Student: How does a nanobody grip a site where greasy side chains lie among histidines and positively charged arginines? It has to cover the oily parts without stranding the polar ones. The target is a transthyretin/hydroxyisourate hydrolase domain-containing protein from Pseudomonadota.

Target sequence: MPIISSHILDSVNGCHAAGIRVACSRLQPSGDREKVTDTQADESGRITITVDTTQDAQGTRYELVFFTREYFSQRPDNDHTKPTSPVNESVVHLDLSSVSERCHVPMMISPHSYSLWWSGGNH

Starting nanobody: QVQLQESGGGLVQPGGSLRLSCAASGDVSSIELMGWYRQSPGKQRELVATILNDVPILHVYSVKGRFTISRENAKNAWYLQMNSLKPEDTGVYYCHAYSDRSGFSWGQGTQVTVSS

Modelled complex:
Amino acid sequence: MPIISSHILDSVNGCHAAGIRVACSRLQPSGDREKVTDTQADESGRITITVDTTQDAQGTRYELVFFTREYFSQRPDNDHTKPTSPVNESVVHLDLSSVSERCHVPMMISPHSYSLWWSGGNH
Amino acid sequence: QVQLQESGGGLVQPGGSLRLSCAASGDVSSIELMGWYRQSPGKQRELVATILNDVPILHVYSVKGRFTISRENAKNAWYLQMNSLKPEDTGVYYCHAYSDRSGFSWGQGTQVTVSS
Repeated sequence: MPIISSHILDSVNGCHAAGIRVACSRLQPSGDREKVTDTQADESGRITITVDTTQDAQGTRYELVFFTREYFSQRPDNDHTKPTSPVNESVVHLDLSSVSERCHVPMMISPHSYSLWWSGGNH
Repeated sequence: QVQLQESGGGLVQPGGSLRLSCAASGDVSSIELMGWYRQSPGKQRELVATILNDVPILHVYSVKGRFTISRENAKNAWYLQMNSLKPEDTGVYYCHAYSDRSGFSWGQGTQVTVSS
């Protein structure tokens, strides 16, 4: 059963985005959607989601939703006098059909932007 | 773990150039992503440039065409060449690295001041 994992950095504060909420859903080619999990990053800013792909139809995708605005709104350094960013959440769709063990997608976040990439593991 | 050390900051005139260096030590073989951030006075830390697996993948609009990120593979060192510097480029510049094994690492920062 493949693993979806991430590691989220709060690039504004230079720290792990501990406790950021992340939701994972299975998206079938038909358009049907099934929640896999709704979780939070640990104290090191990491998430790990084990998915059962054994019943997946061809073309099934996995959606990760990172609740980035929620995270920043709760930070002690949140400046309520500044305009709220229209970036409410960050979303990625993953194709796990060629993944045998782990799909690791680390992320750096700020209120106005994010960077997410597929980590190839060790070089 | 990974330790990062910036160097090359300083005072420079508008239109001048600086080359920042970031040297990595420790568990360096697994580093996949390096980047430079800066923090200008009164502002939040912001991304400047990123290199992933030896390929520059991003320069922010305000520095595009003026700054170039590069890597020297044999030395686990990364550079930010800064040309045509402007007063708004003033700030503390941090190098940053990621690997799955070591996670995120930051340097201590190097001051860049652009003023006449």

Tutor: Every structure and binding outcome here is predicted by computer rather than measured. Numbering runs sequentially along each chain, without an antibody scheme. At the start, the binder's L33, L52, Y98 and F104 gather around target W117. Binder E32 hydrogen-bonds to target W117 and S119, while binder D100 pairs with target R46 and R102. Each round builds on the best design so far, the template.

Student: Round one introduces L52→F, Y98→F and G103→D. What happens to binding?

Tutor: Predicted binding decreases, so the template stays. In CDR3, Y98 hydrogen-bonds to target H104, and phenylalanine lacks its hydroxyl. The other changes enlarge a CDR2 side chain against target W117 and put an acid where glycine grazes target H7 and R46. The variant has no reliable pose, so the cause remains open.

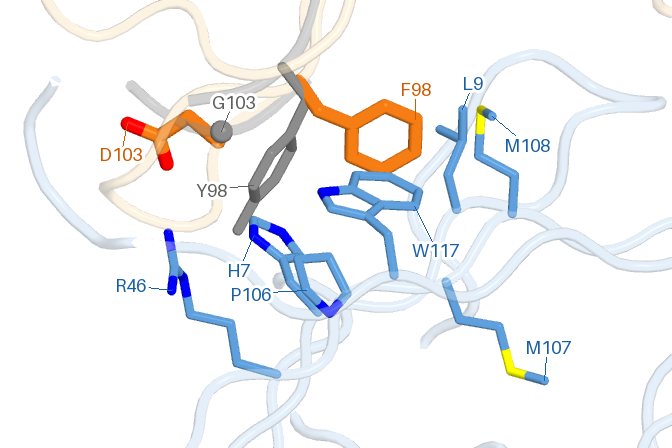
Y98→F and G103→D are laid onto the earlier pose, with old side chains gray, new ones orange and target residues, including H7, R46 and W117, blue. Here and below, any dashes link polar atoms that lie close in one sampled model; the text goes by what most predictions agree on, which may be fewer bonds.

Student: With S30→Y, I31→L and Y98→R, is the binder stronger or weaker than the template?

Tutor: Far weaker, by prediction, with no dependable pose. S30 and I31 in CDR1 make no lasting contact, whereas Y98 rests against target H7, P106 and W117. Replacing that ring with a flexible, charged chain is the likeliest problem, though it isn't tested alone.

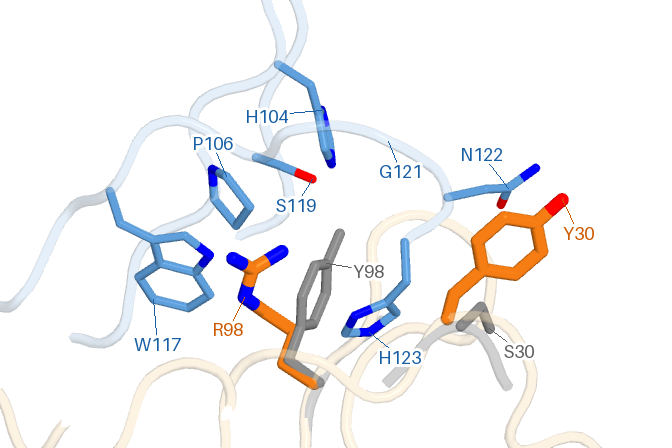
Y98→R and S30→Y are overlaid on the earlier pose, with target H104, P106 and W117.

Student: Assume I31→E and L33→D go in. Is binding predicted to drop?

Tutor: Yes, sharply, and the binder cannot be placed with confidence. L33 in CDR1 lies against target W117. An aspartate there would probably shed water without gaining a charged partner, although the second acid, at the noncontacting position 31, may contribute.

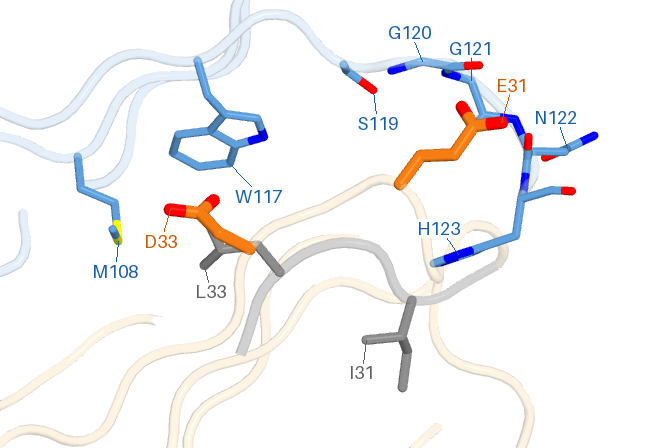
L33→D and I31→E are superimposed on the earlier pose, with target M108, W117 and S119.

Student: Would a variant with L52→I, D100→E and F104→L be preferred over the template?

Tutor: Yes, it is predicted to bind better and becomes the template. I52 keeps the contact with target W117. E100 retains a salt bridge to target R102 and a backbone hydrogen bond to R46, but loses the R46 salt bridge. Where F104 touches target H7, L9, M108 and W117, the smaller L104 lies against L9, C15 and H16, and its backbone hydrogen-bonds to H16.

The pose shifts, too. Binder L33 and L47 reach target M108 as binder H96 leaves it, and framework Y37 hydrogen-bonds to the backbone of target S11. Binder Q44 and W106 lose target V12 and L9, respectively. The new seating may explain the gain, but no single change can claim it.

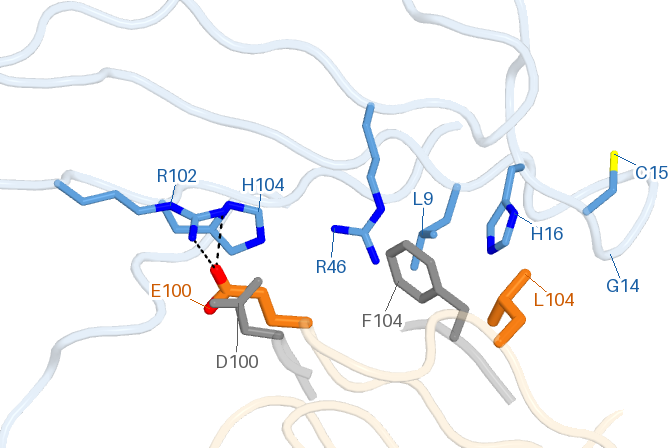
F104→L and D100→E are shown with target L9, C15, H16, R46 and R102.

Student: Do L33→P, T50→P and I57→F strengthen or weaken the complex?

Tutor: They weaken the modelled complex. P33 loses leucine's packing against target W117 and only grazes M108, while P50 loses threonine's faint touch on M108. The pose moves, and binder E32 gives up both hydrogen bonds. New contacts, including F57 against target H112, apparently fail to compensate. Proline restricts the backbone and lacks an amide hydrogen, so either one may distort the binding surface.

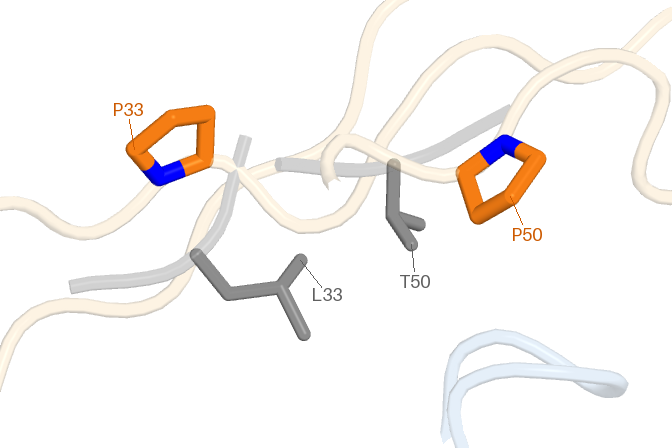
L33→P and T50→P are shown with the old binder laid onto the new pose.

Student: What happens to binding with N53→R, E100→Y and L104→W?

Tutor: It is predicted to decrease. In a shifted pose, R53 gains a hydrogen bond to the backbone of target W118, and W104 covers target H7, L9, M108 and W117 but loses the H16 bond. Y100 leaves the target's arginines for G121 and N122. Added aromatic surface seems a poor trade for those polar links.

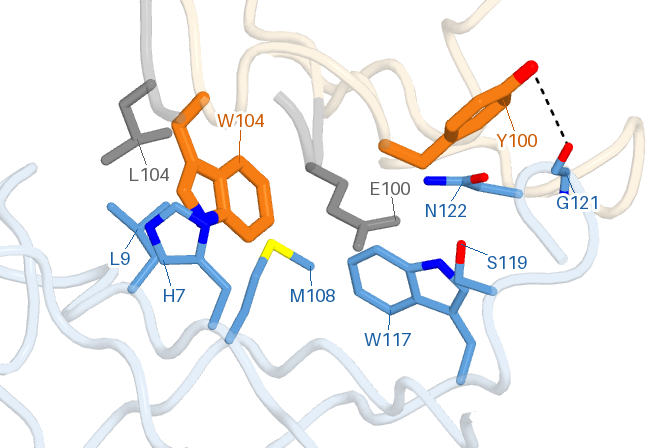
L104→W and E100→Y appear with target H7, L9, M108, W117 and N122.

Student: Which describes the E100→P and G103→R variant, stronger or weaker?

Tutor: Much weaker in the prediction, with no trustworthy pose. Proline removes the acid that pairs with target R102, and arginine adds bulk and positive charge near target R46. Both plausibly suit this basic patch badly.

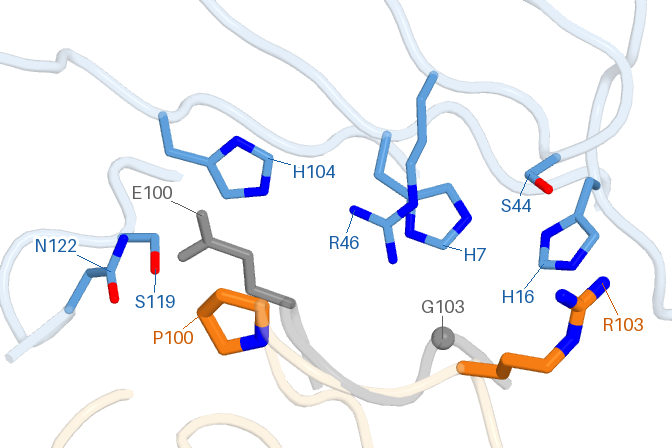
E100→P and G103→R are drawn with target H7, H16, R46 and H104.

Student: Suppose the changes are Y98→N and L104→F. Is binding expected to fall?

Tutor: Yes, a long way, and the pose becomes uncertain. The template's Y98 hydrogen-bonds to target H7 and H104 and touches L9, P106 and W117. Asparagine is probably too short to span them. Restoring F104 may also disturb the fit that leucine has beside target C15 and H16.

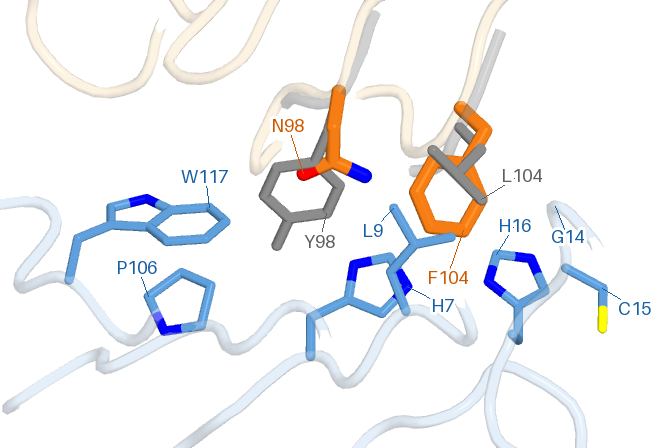
L104→F and Y98→N are shown with target H7, L9, H16, P106 and W117.

Student: Would S30→G with E100→D be preferred for engaging the target?

Tutor: Yes, predicted binding improves, and both changes enter the template. The shorter D100 forms salt bridges with both target R46 and R102, where glutamate pairs only with R102. That is a plausible reason. Position 30 has no steady contact before or after, although glycine could help through loop shape.

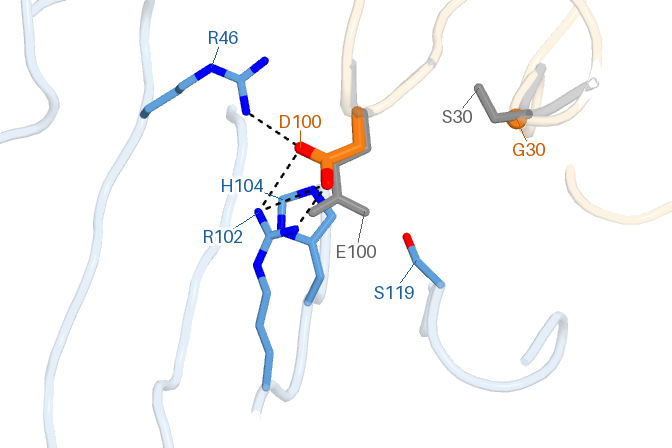
E100→D and S30→G appear with target R46, R102, H104 and S119.

Student: Do L33→P, Y98→F and D100→S tighten or loosen the complex?

Tutor: They are predicted to loosen it greatly, leaving no credible pose. Together they remove the leucine against target M108 and W117, the hydroxyl near the target's histidines, and the charge that pairs with its arginines. Their separate costs can't be told apart.

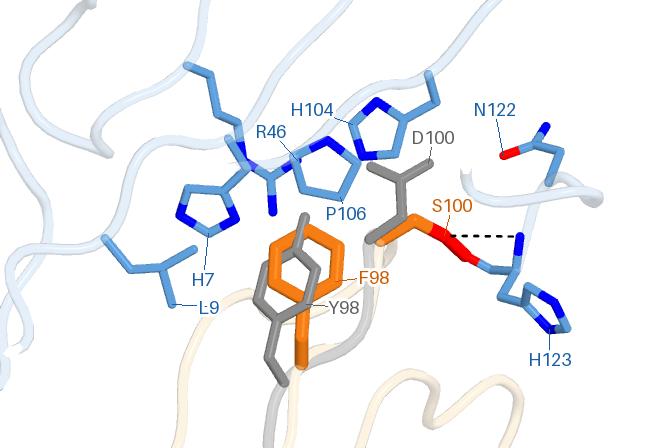
Y98→F and D100→S are drawn with target H7, R46, H104 and P106.

Student: This round brings D100→Y and L104→K. What does binding do?

Tutor: Computed binding falls steeply, and no reliable pose emerges. Tyrosine cannot replace aspartate's salt bridges, and lysine brings a charge to leucine's place against target L9, C15 and H16. Each probably mismatches its surroundings.

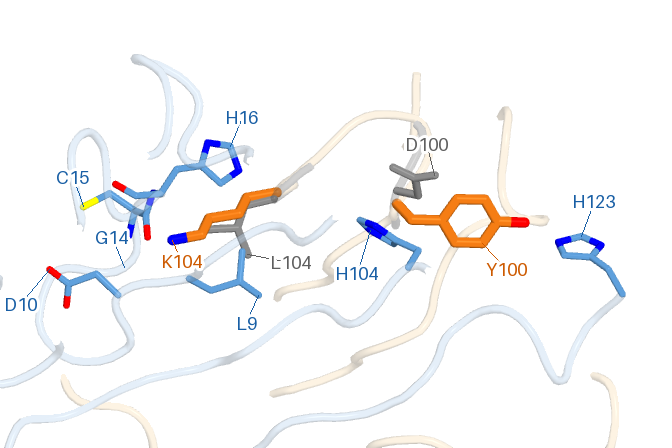
L104→K and D100→Y are laid onto the earlier pose, with target L9, C15, H16 and H104.

Student: Is a variant with D54→G and D100→E a stronger binder or a weaker one?

Tutor: A weaker one, as modelled. Position 54 has no lasting contact either way. E100 keeps the salt bridge to target R102 but again lacks the one to R46, while binder N53 gains a hydrogen bond to the backbone of target W118. With round nine, this suggests that aspartate fits better, and that round four improves despite its glutamate.

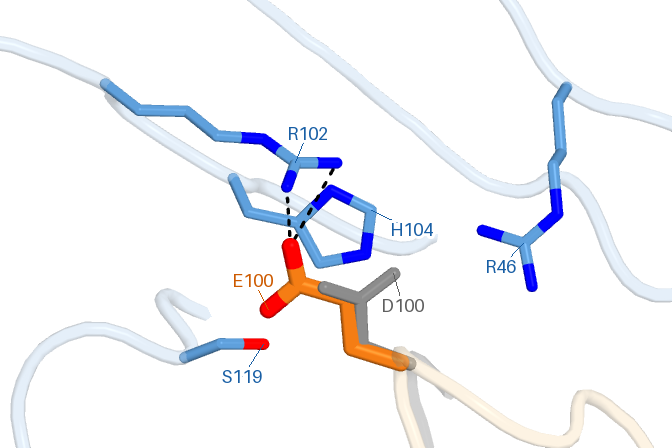
D100→E is shown with target R46, R102 and H104.

Student: Assume I57→V and D100→G. Does predicted binding drop?

Tutor: Yes, heavily, and the binder's placement is uncertain. I57 only brushes target S115, so suspicion falls on G100, which removes the acid serving both target arginines and may make CDR3 floppier.

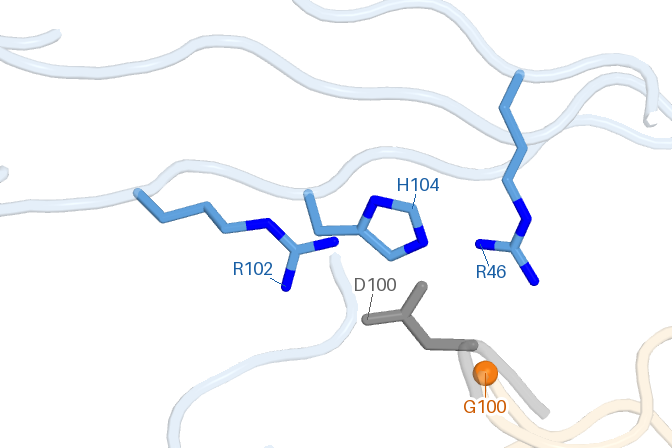
D100→G appears with target R46, R102 and H104.

Student: Would L33→I with T50→L be favored over the template?

Tutor: No, the template is predicted to bind far better, and the variant has no convincing pose. L33 touches target M108 and W117, while T50 just grazes M108. Branching nearer the backbone at 33 or extra bulk at 50 might spoil the fit, but the contacts don't explain so large a loss.

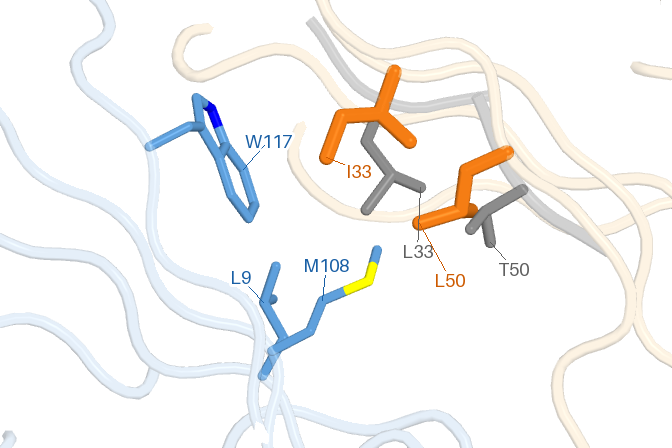
L33→I and T50→L are drawn with target L9, M108 and W117.

Student: Do R101→Q, G103→M and L104→Y strengthen the complex or weaken it?

Tutor: They weaken it in the prediction. Q101 loses a marginal touch on target R46, and M103 gains packing against target H16. Y104, however, keeps none of leucine's contacts with target L9, C15 and H16, which probably outweighs that gain.

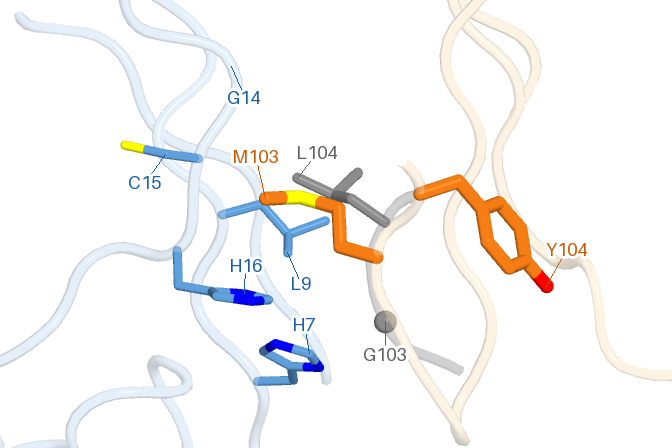
L104→Y and G103→M are shown with target H7, L9, C15 and H16.

Student: And what happens to binding with M34→V and N53→L?

Tutor: Predicted binding increases, and this becomes the template. N53 in CDR2 only skims target W117 and W118, whereas L53 settles against W117 and N122. More nonpolar cover for the tryptophan may be the reason. Position 34 has no steady contact in either design, though an indirect effect is possible.

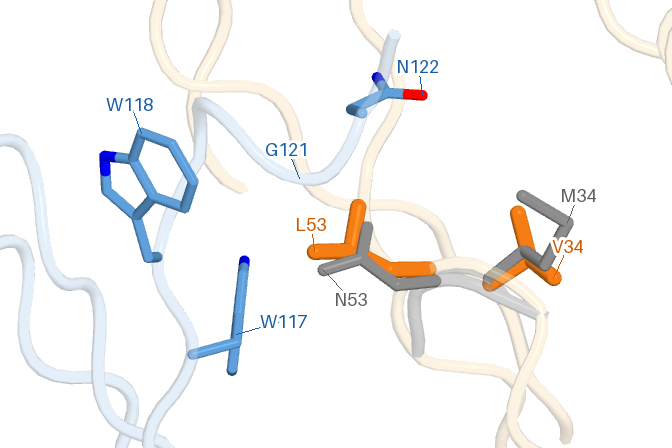
N53→L and M34→V appear with target W117, W118 and N122.

Student: Which design comes out best overall?

Tutor: That one, carrying S30→G, M34→V, L52→I, N53→L and F104→L. It is predicted to bind far better than the start, with moderate confidence in its interface.

Its sequence is: QVQLQESGGGLVQPGGSLRLSCAASGDVSGIELVGWYRQSPGKQRELVATIILDVPILHVYSVKGRFTISRENAKNAWYLQMNSLKPEDTGVYYCHAYSDRSGLSWGQGTQVTVSS

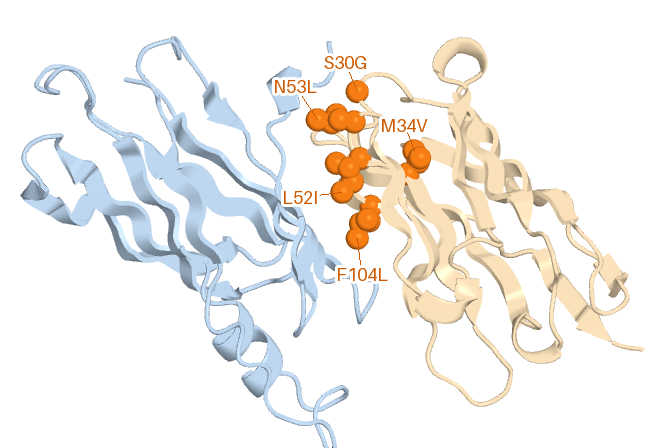
The whole final complex shows the target in pale blue and the binder in pale orange, with side chains that differ from the start as orange spheres.

Student: So what does this target want from a binder?

Tutor: The predictions favor aliphatic side chains around target W117, supplied by binder L33, I52 and L53, with E32 hydrogen-bonding alongside. In CDR3 they favor tyrosine at 98 for its ring and hydroxyl, aspartate at 100 for both target arginines, and leucine at 104 against target L9, C15 and H16. Framework Y37, L47 and W106 complete the surface.

They disfavor losing the acid at 100, replacing Y98 or L33, adding prolines at the interface, enlarging G103, or putting an aromatic or lysine at 104. Because every round combines changes, each of these preferences remains an inference.